The target was an Rpn family recombination-promoting nuclease/putative transposase from Cyanophyceae.

Target sequence: MYDSTCKFIAANFKRDVATWLLGKPMELTELKPSELSLEPIRADSLIFLESEDLVLHIEFQTDPDEDIPFRMLDYRLRVHRRYPDKEMHQVVIYLRPNRSSLVYQNVFELSGTRHEFRIIRMWEMPYEPLLEAPGLLPFAVLSLESDREMVLEK

Starting minibinder sequence: MEKKEKLSRLASRILYVLKEYFNIPDDEFEELQKEHKKIMEESEDIYEDAFLLLLEAMEKFPARQ

Modelled complex:
Amino acid sequence: MYDSTCKFIAANFKRDVATWLLGKPMELTELKPSELSLEPIRADSLIFLESEDLVLHIEFQTDPDEDIPFRMLDYRLRVHRRYPDKEMHQVVIYLRPNRSSLVYQNVFELSGTRHEFRIIRMWEMPYEPLLEAPGLLPFAVLSLESDREMVLEK
Amino acid sequence: MEKKEKLSRLASRILYVLKEYFNIPDDEFEELQKEHKKIMEESEDIYEDAFLLLLEAMEKFPARQ
Repeated sequence: MYDSTCKFIAANFKRDVATWLLGKPMELTELKPSELSLEPIRADSLIFLESEDLVLHIEFQTDPDEDIPFRMLDYRLRVHRRYPDKEMHQVVIYLRPNRSSLVYQNVFELSGTRHEFRIIRMWEMPYEPLLEAPGLLPFAVLSLESDREMVLEK
Repeated sequence: MEKKEKLSRLASRILYVLKEYFNIPDDEFEELQKEHKKIMEESEDIYEDAFLLLLEAMEKFPARQ
């Protein structure tokens, strides 16, 4: 349920999300996956935001998924095909603690092809900066220091 | 219990920050505080329920200018 709720936040607090993920406030509008000829398997866990000059692609994940690196490249290519002149920023946001090596995998690699993307693990985020914008307040709950106790149990 | 108490204090701090950003009538804010306390005492997934409580408030009340 986090996935679709996080999508709602990103769609309704676009300026706060841009400040968080791009480092500056920006006016963004939602780009529907159908405009990219996409049929995403988990459409409720992703969102595309755009301006004249860029596309911001966000994937919200509760659980790790080994197909994420492939999908990040696939979506990168589809956005480039539709908007060849726009810059693209891609971020996968993991919402709850997980010990899988998959939540650290920030690259898709084949011979002759390498594609990198950003990963944010919410349990590793300090909560204080998330209190600085109203759209980020629910994410502050996910970044609480209980992550330290989970790590130490190992 | 130590973990729950730390989470409860932090979630309460977040509620007051929410009140700073959103125009929430005092009686509605008191209701939010009661729901937060109920979550801390009864919920199986405190993180998810606290997340949803904040989101519901953000949907219901306008942001301050």

All structures and binding outcomes here came from computed predictions of the interface, and none was measured in an experiment.

The first trial made the mutation Val17Ser in the binder's first helix, and predicted affinity was about the same. Serine touched the target's Leu137 as valine had, although the binder's Ile14 lost its contact with that leucine. Position 17 apparently did not require a hydrophobic side chain. The starting design remained the reference, the best design so far and the basis for the next mutation.

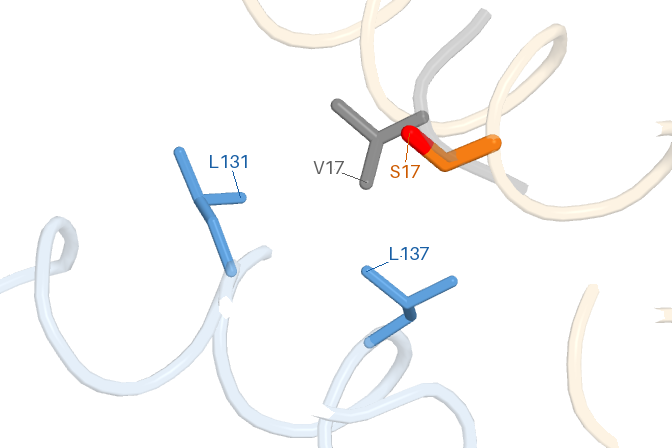
Val17Ser is shown with the old side chain in gray, the new one in orange, and the target's Leu131 and Leu137 in blue. The close-ups each come from a single predicted structure, whose polar contacts are dashed; the text goes by what most predictions agree on, which may be fewer bonds.

Trial 2 introduced Leu54Phe in the third helix, with no real change in expected binding. Leucine had rested against the target's Pro138, and the larger ring reached Val141 as well. There seemed to be room for an aromatic group but no reward for it, so leucine stayed.

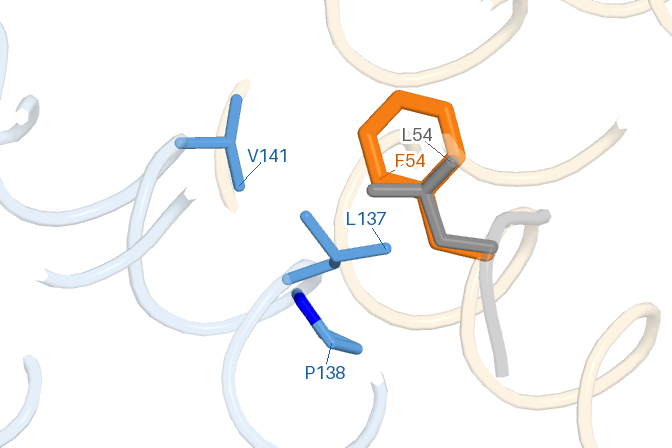
Leu54Phe is shown with the target's Leu137, Pro138 and Val141.

With Arg13Pro in trial 3, predicted affinity held level. Arginine had only grazed the target's Tyr127 and Leu131, and proline made no lasting contact. Meanwhile, the binder's Leu54 picked up the target's Leu137 as Ile14 let go of it. Proline usually disrupts a helix, so its tolerance in the first helix deserved caution. It was not kept.

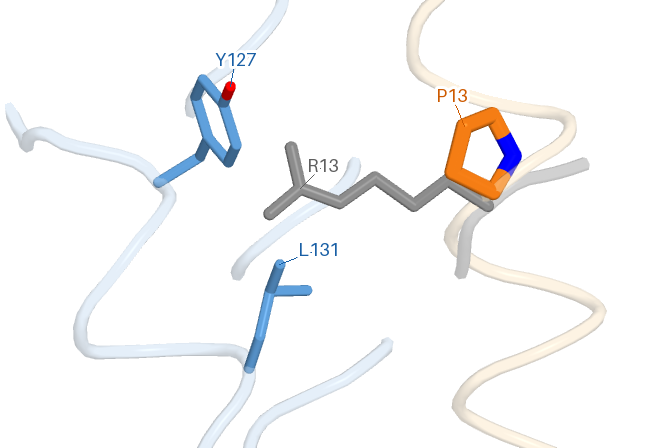
Arg13Pro appears beside the target's Tyr127 and Leu131.

Trial 4, Met58Leu in the third helix, was expected to give a weaker binder. Methionine had lain against the target's Phe13, Gly135 and Pro138, whereas the variant could not be placed reliably on the target. A flexible, unbranched chain may have fitted this surface better than branched leucine, and the reference kept it.

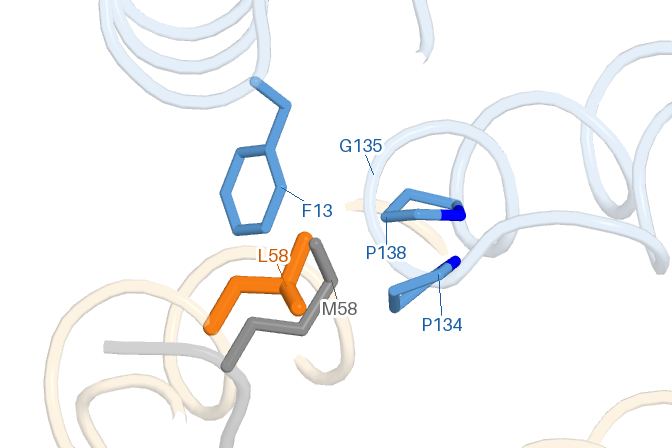
Met58Leu is drawn with the target's Phe13, Pro134, Gly135 and Pro138.

In trial 5, Ile14Lys sent predicted affinity far lower. From the first helix, isoleucine had nestled among the target's Leu131, Leu137, Ala140 and Val141. No dependable binding arrangement emerged with lysine, probably because burying a charge in such a hydrophobic patch is costly. The mutation was dropped.

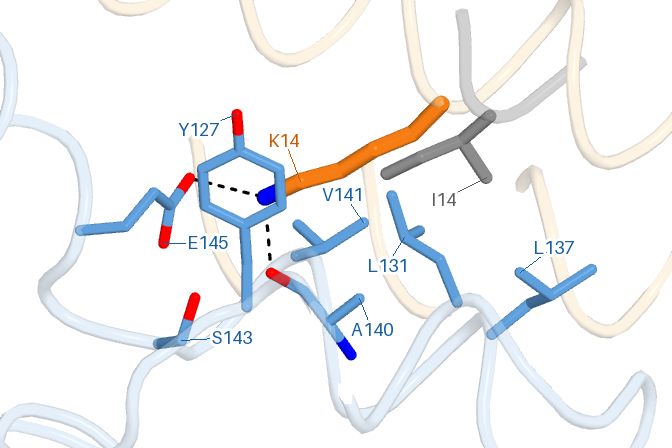
Ile14Lys is shown with the target's Tyr127, Leu131, Leu137, Ala140, Val141, Ser143 and Glu145.

Trial 6 placed Phe22Trp in the loop after the first helix, and predicted affinity was lower. Phenylalanine had touched the target's Phe13 and Pro134. The variant's placement was too uncertain to assign new contacts, but tryptophan's larger ring may have been hard to accommodate. Phenylalanine was retained.

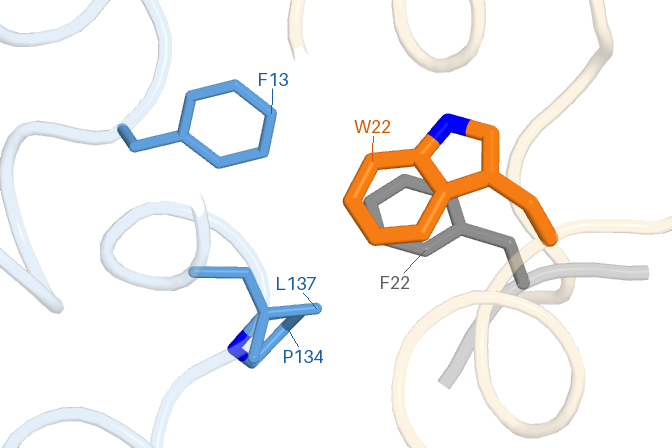
Phe22Trp appears with the target's Phe13, Pro134 and Leu137.

Phe51Asn, in trial 7, was predicted to weaken binding. This third-helix ring had joined two stretches of the target, with Tyr2, Thr5, Cys6 and Ile9 in one and Pro138 and Leu142 in the other. The asparagine variant yielded no trustworthy complex and was set aside. A small polar amide presumably could not fill that largely nonpolar space.

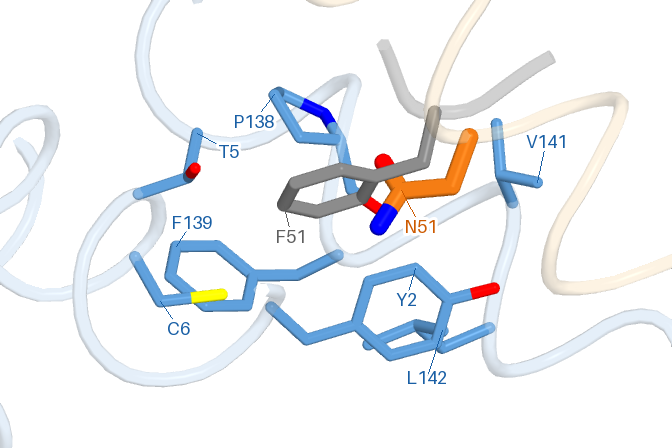
Phe51Asn is drawn with the target's Tyr2, Thr5, Cys6, Pro138, Phe139, Val141 and Leu142.

Trial 8 reversed a charge early in the third helix with Glu48Lys, and the result was expected to be a much stronger binder. Both residues leaned on the target's Tyr2, but lysine added a backbone hydrogen bond to it. Elsewhere, the binder's Tyr21 gained a hydrogen bond to the backbone of the target's Leu131. These changes suggested that the binder as a whole sat more favorably, without showing a direct role for the charge. This design became the reference.

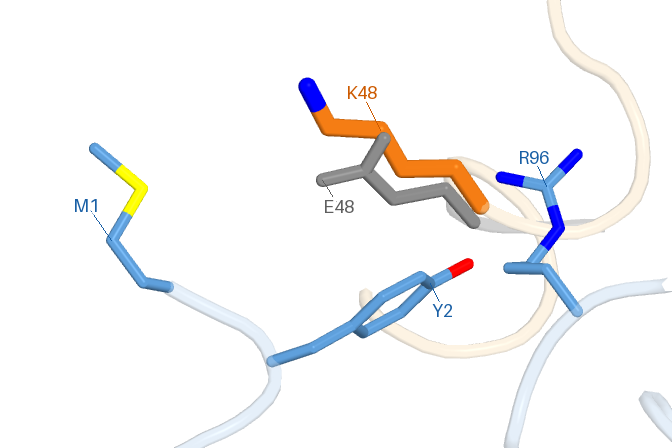
Glu48Lys is shown with the target's Met1, Tyr2 and Arg96.

Trial 9 applied Met58Leu to the new reference, and predicted affinity was far lower. Leucine kept the contacts with the target's Phe13 and Pro138 but lost the one with Gly135. Glycine has no side chain, so a partner must reach its backbone, which the longer methionine seemed better able to do. Methionine stayed.

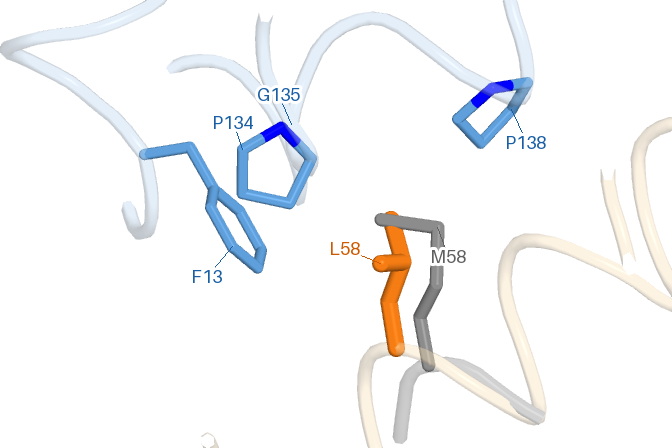
Met58Leu appears beside the target's Phe13, Pro134, Gly135 and Pro138.

Ala50Val, in the third helix, left predicted affinity essentially unchanged in trial 10. Valine settled against the target's Val141, which alanine had scarcely reached, and the binder's Lys6 and Leu7 gained contacts too. However, its Ile14 came away from the target's Ala140 and Val141, and its Arg13 lost a hydrogen bond that the reference made to the target's Tyr127. Gains and losses may have cancelled, and the reference stood.

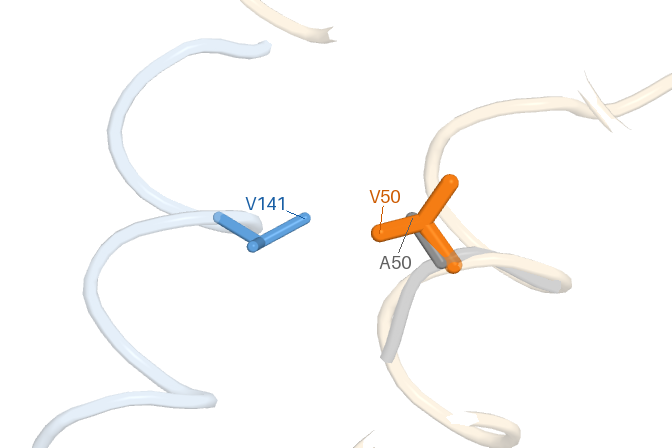
Ala50Val is drawn with the target's Val141.

Trial 11 shortened a third-helix side chain with Leu55Val, and predicted affinity was higher. Valine preserved leucine's contacts with the target's Thr5, Phe8 and Ile9 and added Pro138. The binder's Leu52 also took over from Phe51 in touching the target's Thr5. Although valine generally suits helices less well than leucine, its compact shape may have allowed a closer fit. The mutation joined Glu48Lys in the reference.

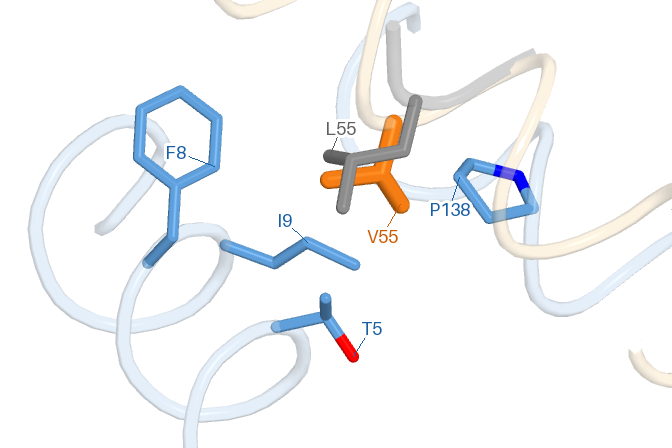
Leu55Val is shown with the target's Thr5, Phe8, Ile9 and Pro138.

The Lys48Val variant of trial 12 was expected to be a much weaker binder. Lysine, by now without its backbone hydrogen bond, had rested on the target's Tyr2, while valine touched both Tyr2 and Arg96. In the first helix, Leu7 and Leu10 gained contacts, but Arg13 lost its hydrogen bond to the target's Tyr127, and Ile14 left the target's Ala140 and Val141. With both glutamate and valine faring much worse than lysine, merely removing the negative charge seemed insufficient. The local contacts did not explain the preference, and lysine was kept.

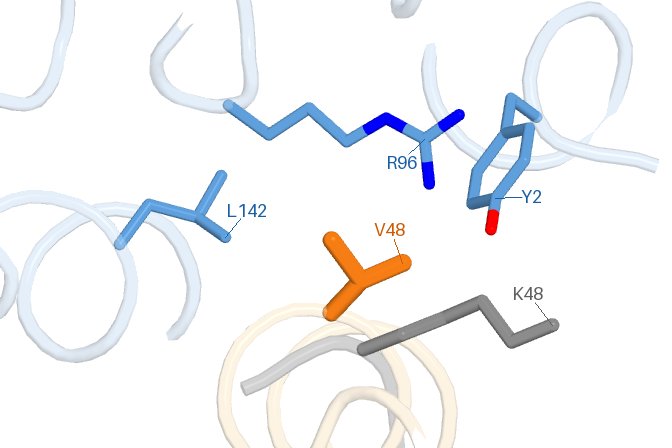
Lys48Val appears with the target's Tyr2, Arg96 and Leu142.

In trial 13, Leu18Tyr made no appreciable difference to predicted affinity. Leucine had sat against the target's Leu137 from the first helix, and tyrosine only brushed it. The binder's Arg13 gained contact with the target's Leu131, while Ile14 and Leu54 lost the target's Leu137 and Val141, respectively. Close packing at position 18 appeared dispensable, but the mutation was not carried forward.

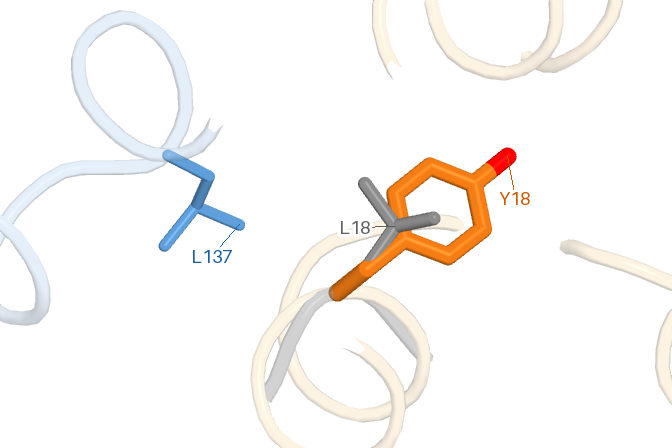
Leu18Tyr is drawn beside the target's Leu137.

Trial 14 tested Met58Gly, and predicted affinity fell sharply. Glycine held none of methionine's contacts with the target's Phe13, Gly135 and Pro138. The binder's Leu52 and Val55 also parted from the target's Thr5 and Phe8, respectively. As with leucine, a lack of reach was a plausible cause, perhaps compounded by glycine's tendency to loosen a helix. The reference was unchanged.

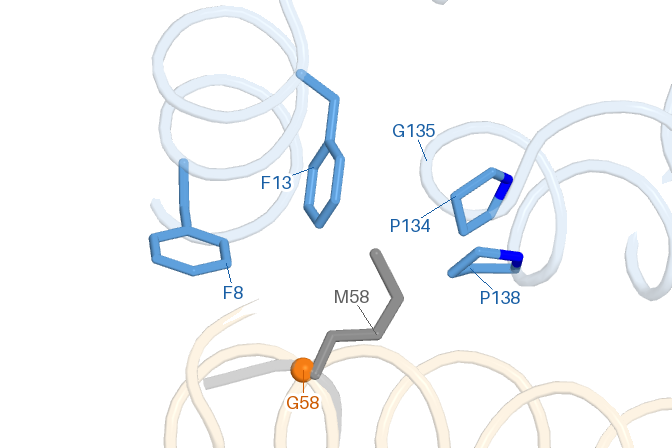
Met58Gly is shown with the target's Phe8, Phe13, Pro134, Gly135 and Pro138.

With Ala50Gln, trial 15 gave what was expected to be a stronger binder. Glutamine turned alanine's glancing touch on the target's Val141 into steady packing, though the binder's Phe51 and Val55 lost the target's Ile9, and its Leu52 lost the target's Thr5. Valine had also reached Val141 without benefit in an earlier reference, so that contact alone did not explain the gain. Glutamine's greater ease in a helix may have helped. This design became the reference.

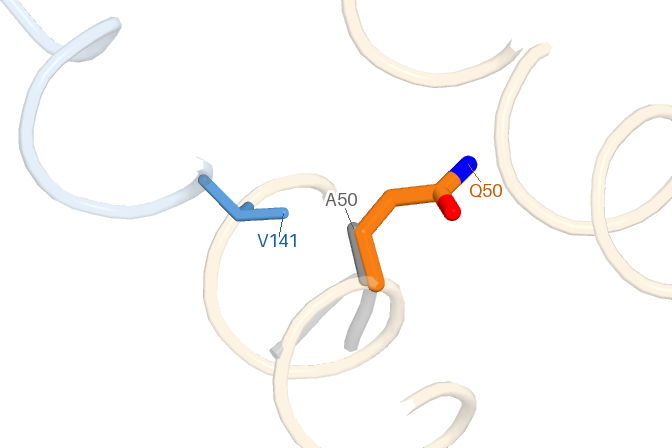
Ala50Gln appears beside the target's Val141.

Trial 16 introduced Arg13Val, which lowered predicted affinity. Arginine's hydrogen bond to the target's Tyr127 disappeared, and valine found no stable partner. The binder's Lys6 and Leu7 gained contacts, but Ile14 lost the target's Ala140 and Val141, and Tyr21 lost its bond to the backbone of the target's Leu131. Proline may have been tolerated earlier because arginine had not formed its hydrogen bond in the starting design. Arginine stayed.

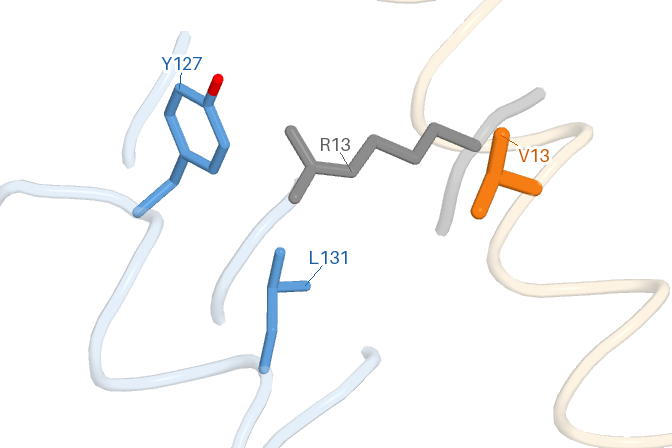
Arg13Val is drawn with the target's Tyr127 and Leu131.

The best design overall was Glu48Lys/Ala50Gln/Leu55Val. Its interface was modelled with confidence, and its predicted affinity was far higher than that of the start.

Final sequence: MEKKEKLSRLASRILYVLKEYFNIPDDEFEELQKEHKKIMEESEDIYKDQFLLLVEAMEKFPARQ

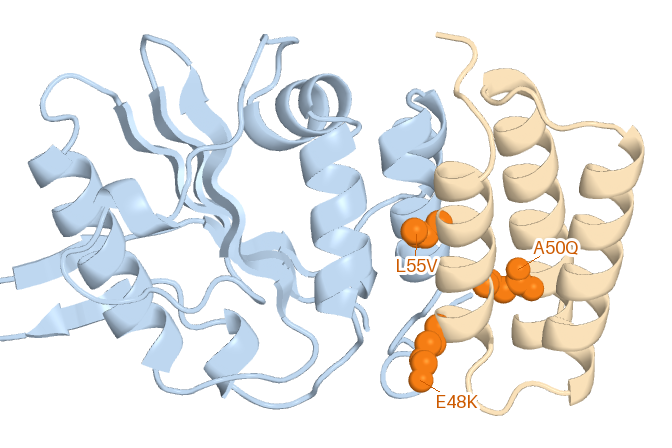
The whole final complex is shown with the target in pale blue, the binder in pale orange, and the side chains of Glu48Lys/Ala50Gln/Leu55Val as orange spheres.

Against this target, the predictions favored a closely fitted hydrophobic face built from the binder's first and third helices. It called for an aliphatic residue at position 14 against the target's Leu131, Leu137, Ala140 and Val141, and an aromatic ring at 51 against the target's Tyr2, Pro138, Phe139 and Leu142. Methionine at 58 supplied the reach to the target's Gly135, and phenylalanine at loop position 22 covered the target's Phe13 and Pro134.

Around that core, the predictions preferred lysine at 48 beside the target's Met1 and Tyr2, glutamine at 50, compact valine at 55, and arginine at 13 where it could bond to the target's Tyr127. Binder positions 17, 18 and 54 each tolerated the one substitution tried. For higher predicted affinity, the things to avoid were a charge at 14, a small polar residue at 51, a larger ring at 22, a shorter side chain at 58, glutamate or valine at 48, and valine at 13.